Biochemist: The target is a transcriptional repressor from Bacillota.

Target sequence: MQSFSELTALLESKGIKPSLQRLLLLDYMYHCHEHPTVEKIYADLAAQGHALSKATVYNALTLFVQKGILRIVHLDNSEARYDILTNDHGHFVCECCGAIYDEPVDFDQLNLQFPEAGSIRQRDIFYRGVCKRCKDKG

Starting minibinder sequence: QEEEEEEEDEEEDEEDEEQAILNGEFLKQLKLLRKYGKENGFDTSEMERIAMNRYMRAMAEFMKAKKAQ

The predicted pose of the binder on its target:
């Protein structure tokens, strides 16, 4: 579990000025084991009694993606969903129900080389298909 | 010439002066709690969460009063 002090250090290491709302949102993301949309994040924080506007949530998430704290997980024609950016798992995305499942991945075993790359900031693995629940239902 | 000093105290885009004060006081309290915990071997995560909740309530009261104007 990440403390607010540790999250403050994380934001500072990424060049982000810490604030109550940014720290609260980041703490939410570290304790969320789902891949929430802006609407879900807003609703959950409001249920906790925290008054953040949707614009504030969206702007903070956008900043966190830009600075490499979060990644976006997309479904075709759906709202963006967010996850903590790590280099230790990939995602399976069910195109039927929208469920997203994490699976450990050793990115170093993949070790893909891109001769054109000057630097690599982020590595993502996504598998898309139909989950067992949706396949069994139909 | 240095440009670091220009906007520290209000660079939270259109952030109200009260919001900046609340953020600063919270960060100051976090620093003190972290120092206390390291010096005494305590985990301060619960205290930090209590502080977050208190400051977020203060922020909510400010925002509510601001909307009522």
């Amino acid at each position: 579990m990440q403390s607010f002090s540790e999250l403050t250090a994380l934001l500072e290491s990424k060049g982000i000025k810490p604030s109550l709302q940014r720290l609260l949102l980041l703490d939410y993301m570290y304790h969320c084991h789902e891949h929430p949309t802006v609407e879900k994040i807003y609703a959950d924080l409001a249920a906790q009694g925290h008054a953040l506007s949707k614009a504030t949530v969206y702007n903070a998430l956008t900043l966190f993606v830009q600075k490499g704290i979060l990644r976006i997980v997309h479904l075709d024609n759906s709202e963006a969903r967010y996850d903590i950016l790590t280099n230790d798992h990939g995602h399976f995305v069910c195109e039927c129900c929208g469920a997203i499942y994490d699976e450990p991945v050793d990115f170093d075993q993949l070790n893909l080389q891109f001769p054109e790359a000057g630097s690599i900031r982020q590595r993502d693995i996504f598998y898309r298909g139909v989950c067992k629940r949706c396949k069994d239902k139909g | 010439q240095e440009e670091e000093e220009e906007e520290e105290d209000e660079e939270e885009d259109e952030e109200d002066e009260e919001q900046a004060i609340l953020n600063g006081e919270f960060l100051k309290q976090l620093k003190l709690l972290r120092k206390y915990g390291k010096e005494n071997g305590f985990d301060t995560s619960e205290m930090e969460r209590i502080a977050m909740n208190r400051y977020m309530r203060a922020m909510a009261e400010f925002m509510k009063a601001k909307k009522a104007q």

All structures and binding effects discussed here are computed rather than measured.

How do the binder swaps L27->W and M56->L affect the favourability of binding?

Structural biologist: It is predicted to fall sharply. Binder L27 originally rests against target P18, and binder M56 against target L20, L24 and H50. The variant has no reliable placement. Bulky tryptophan or branched leucine may fit poorly, and the starting design remains our baseline.

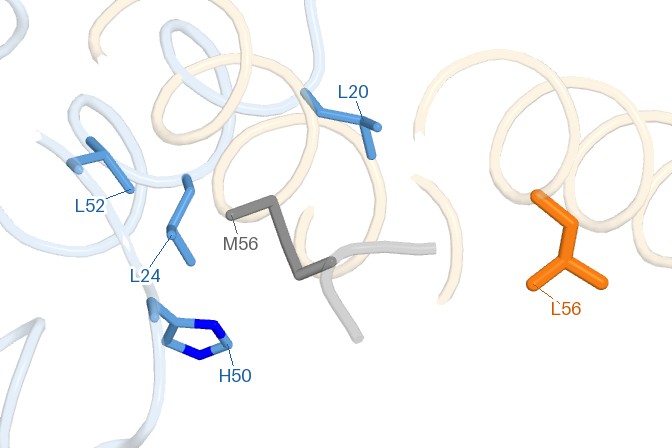
Binder M56->L is overlaid on the earlier pose near target L20, L24, H50 and L52, with the old side chain gray, the new one orange and target residues blue. Throughout, dashed lines are the polar contacts of just the one model drawn; the discussion ignores those that don't recur across predictions.

Biochemist: Does the design with E11->L and F26->L outperform the baseline?

Structural biologist: No, it is predicted to underperform. Binder loop position 11 makes no lasting contact either way. In helix 1, F26 meets target L20 and L23, whereas leucine reaches only L20 and the binder shifts. The larger ring probably spans this hydrophobic patch better.

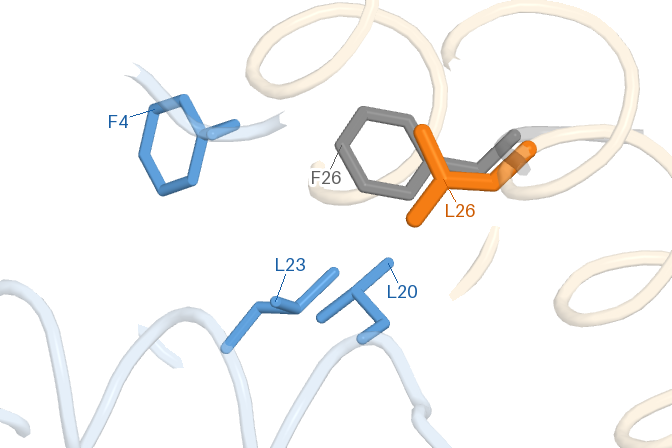
Binder F26->L is shown with target F4, L20 and L23.

Biochemist: Would you rate E8->Q with F26->H as positive, negative or null for affinity?

Structural biologist: Strongly negative, by prediction. Binder E8 has no stable contact to lose, while F26 covers target L20 and L23. No dependable pose emerges. Histidine keeps a ring but may be too small and polar for those leucines.

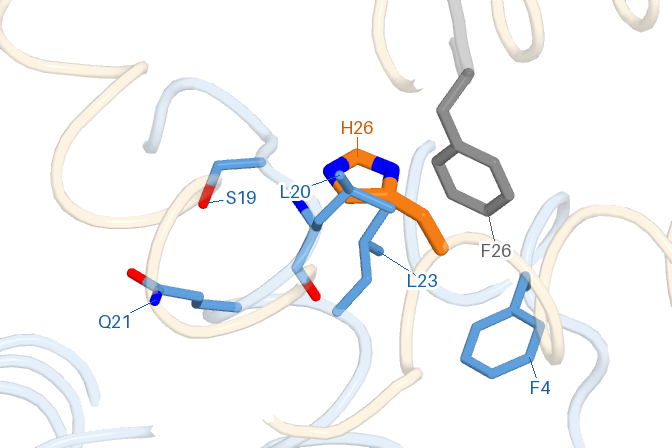
Binder F26->H is overlaid on the earlier pose near target F4, L20 and L23.

Biochemist: What happens to binding with F26->E and E48->Q?

Structural biologist: Its computed favourability drops steeply, and the pose becomes uncertain. Glutamate at binder position 26 would put a charge against target L20 and L23. In helix 2, E48 hydrogen bonds to the backbone of target F4 and S5, which neutral glutamine may do less well. Either swap could be responsible.

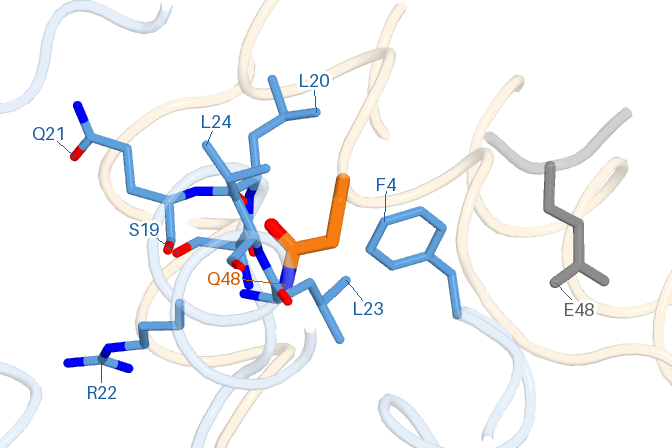
Binder E48->Q is overlaid on the earlier pose, with target residues including F4, L20 and L23.

Biochemist: Is it fair to say M52->A with M59->L beats the baseline?

Structural biologist: No, predicted binding is far weaker. Binder M52 nestles among target F4, L20, L23 and L24, but alanine keeps only F4. Binder position 59 goes from grazing target L20 to leaning on Q21. That seems unlikely to make up for a gap in the hydrophobic centre.

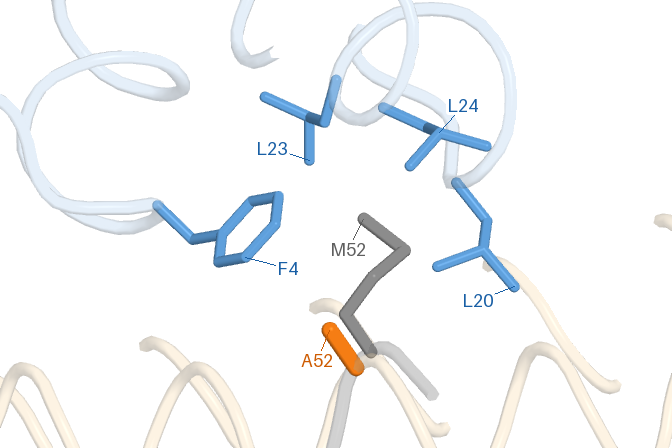
Binder M52->A is shown with target F4, L20, L23 and L24.

Biochemist: How do you rate Q1->D with A60->N for affinity?

Structural biologist: Positive, according to the prediction. Binder position 1 stays disengaged. In helix 2, A60 has no steady partner, but asparagine hydrogen bonds to the backbone of target G49, plausibly securing that loop. Binder M56 also gains target Q21, while binder N23 loses its packing against target L20. Both swaps enter the baseline.

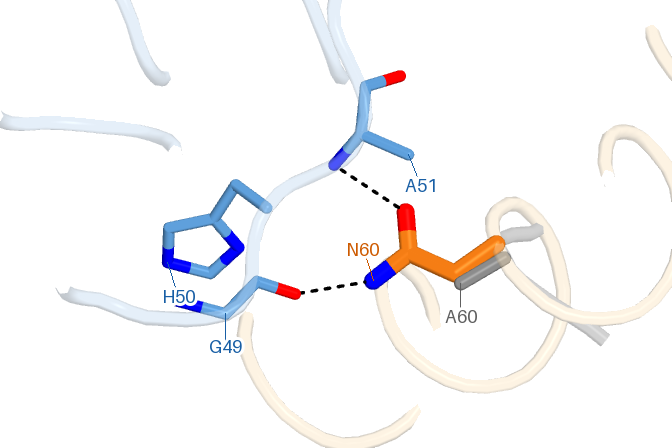
Binder A60->N is shown with target G49, H50 and A51.

Biochemist: How does binding respond to D9->E and F26->I?

Structural biologist: It is modelled as less favourable. Neither acid at binder position 9 holds the target. Isoleucine loses the contacts F26 makes with target L20 and L23, and the pose moves. Hydrophobicity alone seems insufficient without phenylalanine's reach and shape.

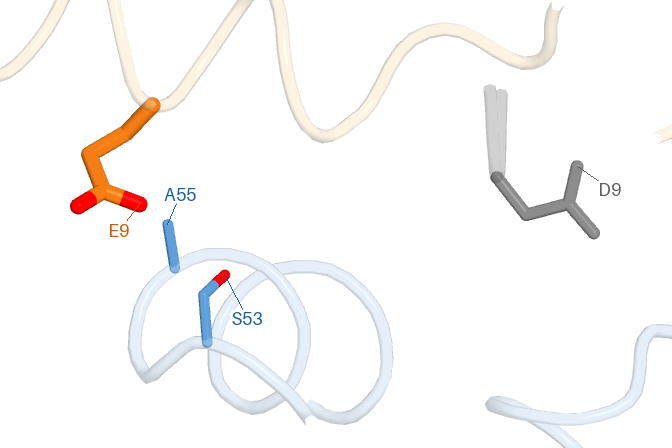
Binder D9->E is shown near target S53 and A55, with the old binder overlaid on the new pose.

Biochemist: Does E10->K with R34->H bind better than the baseline?

Structural biologist: No, it is expected to bind worse. Binder K10 newly brushes target A55, and binder H34 keeps target S5 while adding E6. In the shifted pose, binder D13 hydrogen bonds to target S53 and T56. However, binder N23 loses target S19 and L20, and binder F26 loses target L23. Those central losses apparently outweigh the peripheral gains.

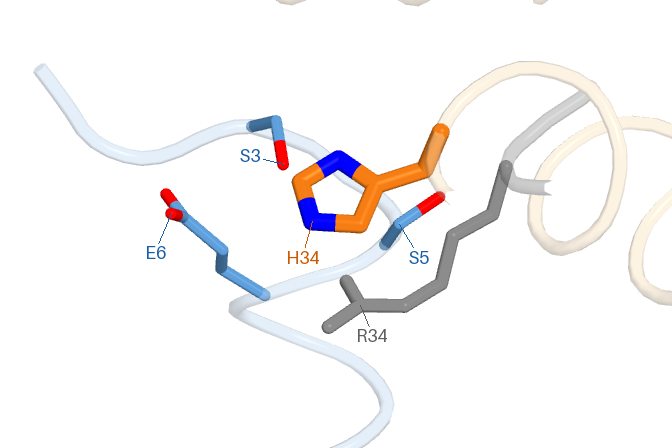
Binder R34->H is shown with target S3, S5 and E6.

Biochemist: Positive, negative or null for E48->Q with Y55->S?

Structural biologist: Very negative for predicted affinity. In the baseline, binder E48 bonds to target F4 and S5, and binder Y55 lies against target L20. The variant cannot be placed with confidence. Losing the charge, the ring or both could explain it.

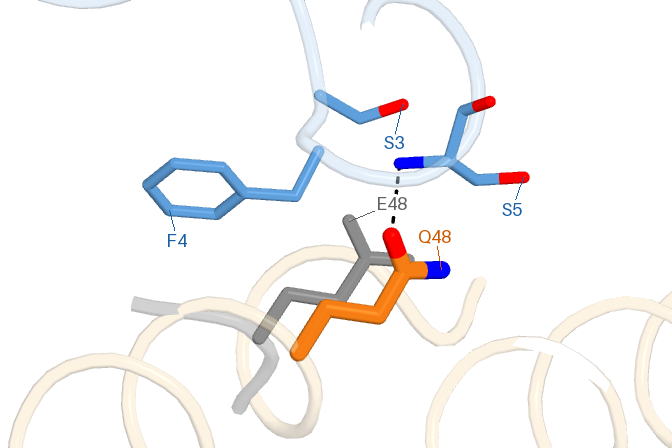
Binder E48->Q is shown with target S3, F4 and S5.

Biochemist: What do N23->Q and L30->Y do to the favourability of binding?

Structural biologist: It goes down greatly in the model, with no trustworthy pose. Binder N23 touches target S19 and hydrogen bonds to the L20 backbone, while binder L30 meets target F4. Both replacements are larger, so they may misalign that bond or crowd helix 1 against the target.

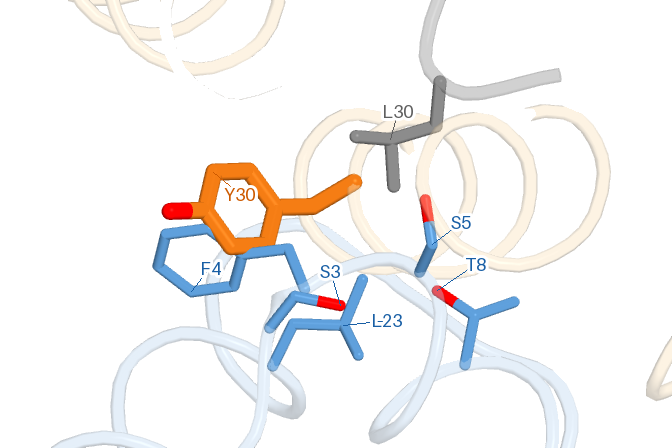
Binder L30->Y is overlaid on the earlier pose near target F4, T8 and L23.

Biochemist: Would E12->F with L22->A outperform the baseline?

Structural biologist: No, its computed binding is far poorer. Binder F12 gains only a glancing contact with target Q21, and alanine removes binder L22's light touch on target L20. The pose shifts, separating binder N23 from target S19 and L20, and binder F26 from target L23. The local contacts don't explain that shift.

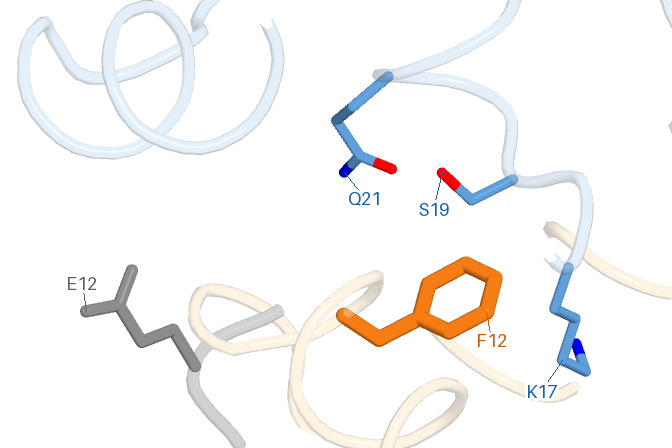
Binder E12->F is shown near target K17, S19 and Q21, with the old binder overlaid on the new pose.

Biochemist: What is your affinity rating for L22->I with L27->F?

Structural biologist: Strongly negative, as modelled. Binder L22 skims target L20 and binder L27 sits on target P18, but the variant finds no convincing pose. As with tryptophan, position 27 may lack room for an aromatic ring, though both designs carry another swap.

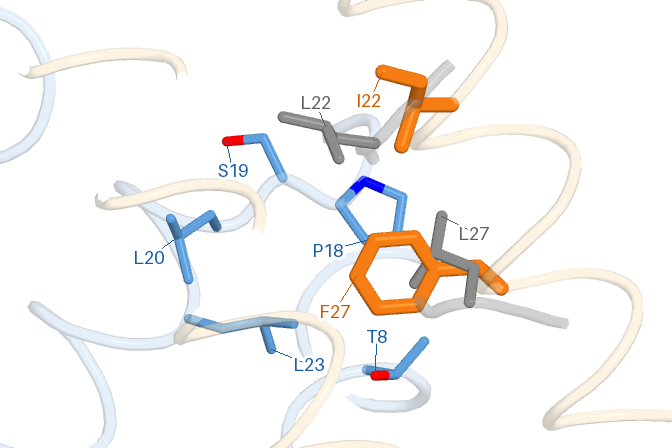
Binder L27->F and L22->I are shown with target T8, P18, S19, L20 and L23.

Biochemist: How is binding affected by A58->R and K64->R?

Structural biologist: Its predicted favourability goes up. Binder position 58 has no regular partner before or after. Unlike lysine, binder R64 hydrogen bonds to the backbone of target G49, perhaps because its guanidinium group offers more ways to reach a carbonyl. Binder N60 adds a bond to target H50, although binder M56 lets go of target Q21. Both swaps join the baseline.

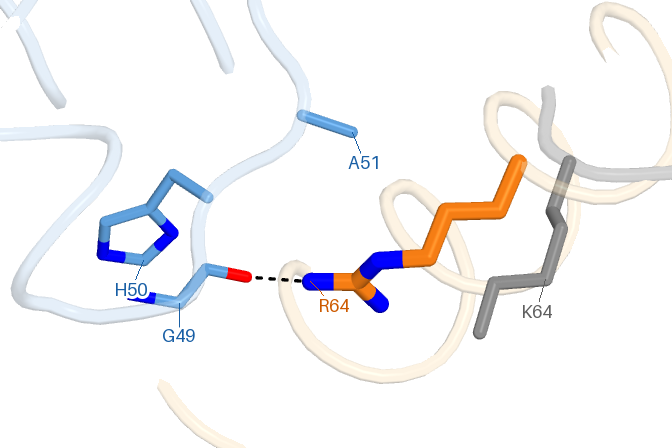
Binder K64->R is shown with target G49, H50 and A51.

Biochemist: Does E2->D with M47->A surpass that baseline?

Structural biologist: No, predicted performance is on par. Neither binder position, 2 in the loop or 47 in helix 2, holds the target before or after, which fits the lack of effect. The baseline stays as it is.

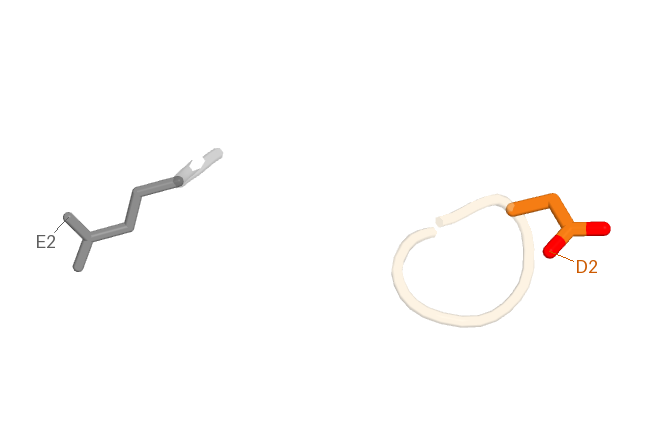
Binder E2->D is shown with the old binder overlaid on the new pose and no target residue close enough to draw.

Biochemist: How would you rate E48->N with M63->E?

Structural biologist: Heavily negative for expected affinity, and the placement is unreliable. Binder M63 only grazes target Q21 and A51, whereas binder E48 bonds to target S5 and the backbone of F4 and S5. A carboxylate suits the exposed amides at the start of a helix, and asparagine may lack the charge and reach. The new charge at 63 could also hurt.

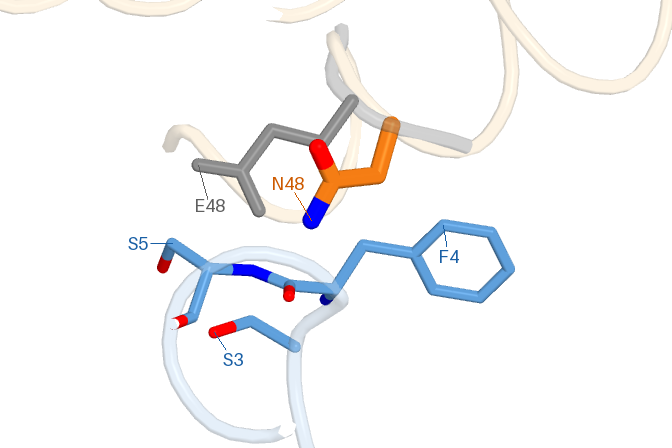
Binder E48->N is shown with target S3, F4 and S5.

Biochemist: Which way does binding move with R34->A and Y55->S?

Structural biologist: Far down, in the prediction. In this baseline, binder R34 lightly touches target S5 and binder Y55 rests on target L20. With both shortened, no pose is dependable, so the contacts cannot tell us which loss matters more.

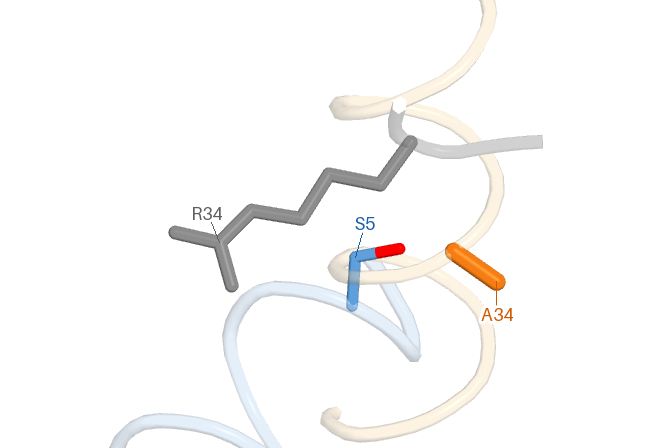
Binder R34->A is overlaid on the earlier pose beside target S5.

Biochemist: Does Y55->S with A65->E outperform the baseline?

Structural biologist: No, it is predicted to underperform. Binder S55 still touches target L20, and binder position 65 stays disengaged. However, binder M59 loses target L20 and binder N60 loses target H50, so tyrosine may help seat helix 2. The other Y55->S designs fare worse, suggesting that E48->Q and R34->A carry costs of their own.

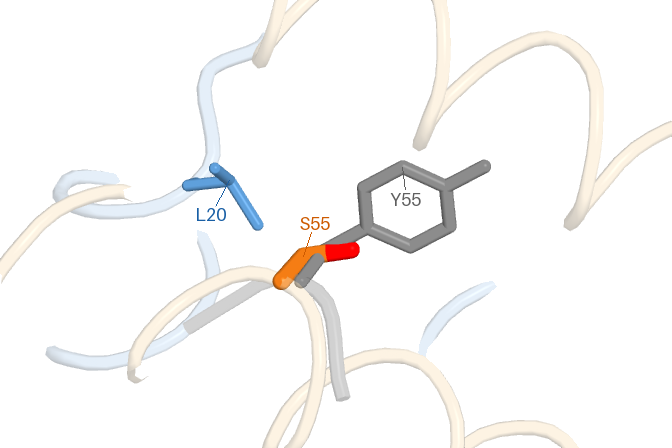
Binder Y55->S is shown with target L20.

Biochemist: Which design is best overall?

Structural biologist: The one carrying Q1->D, A58->R, A60->N and K64->R, which has a confidently modelled interface and better predicted binding than the start.

Its sequence is: DEEEEEEEDEEEDEEDEEQAILNGEFLKQLKLLRKYGKENGFDTSEMERIAMNRYMRRMNEFMRAKKAQ

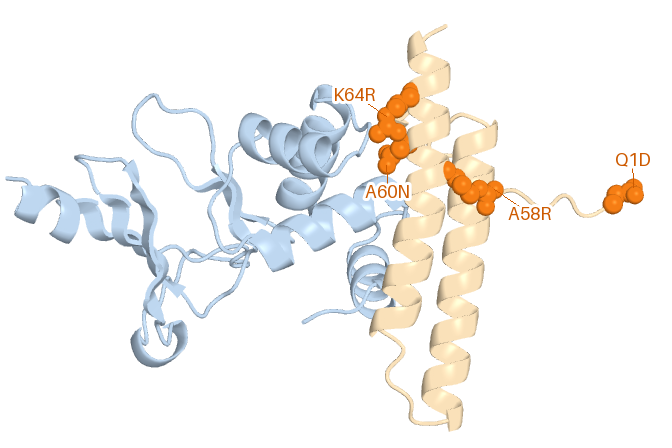
The whole final complex shows the target in pale blue and the binder in pale orange, with side chains that differ from the start as orange spheres.

Biochemist: What does this target want from a binder?

Structural biologist: The predictions favour hydrophobic cover over target F4, P18, L20, L23 and L24. On the binder, that means phenylalanine at 26, leucines at 27 and 30, long flexible methionines at 52 and 56, and tyrosine at 55, with M59 alongside.

Around that patch, they favour polar side chains that reach the target's backbone: binder N23 to target L20, binder E48 to target F4 and S5, and binder N60 and R64 to the target loop at G49. Binder R49 and E12 also form modelled salt bridges with target D27 and R22, respectively.

The swaps come in pairs, so individual roles remain inferences. Still, the predictions argue against shrinking binder residues 52 or 55, putting smaller or polar residues at 26, adding aromatic bulk at 27 or 30, neutralising 48, or gaining peripheral contacts at the expense of the central ones.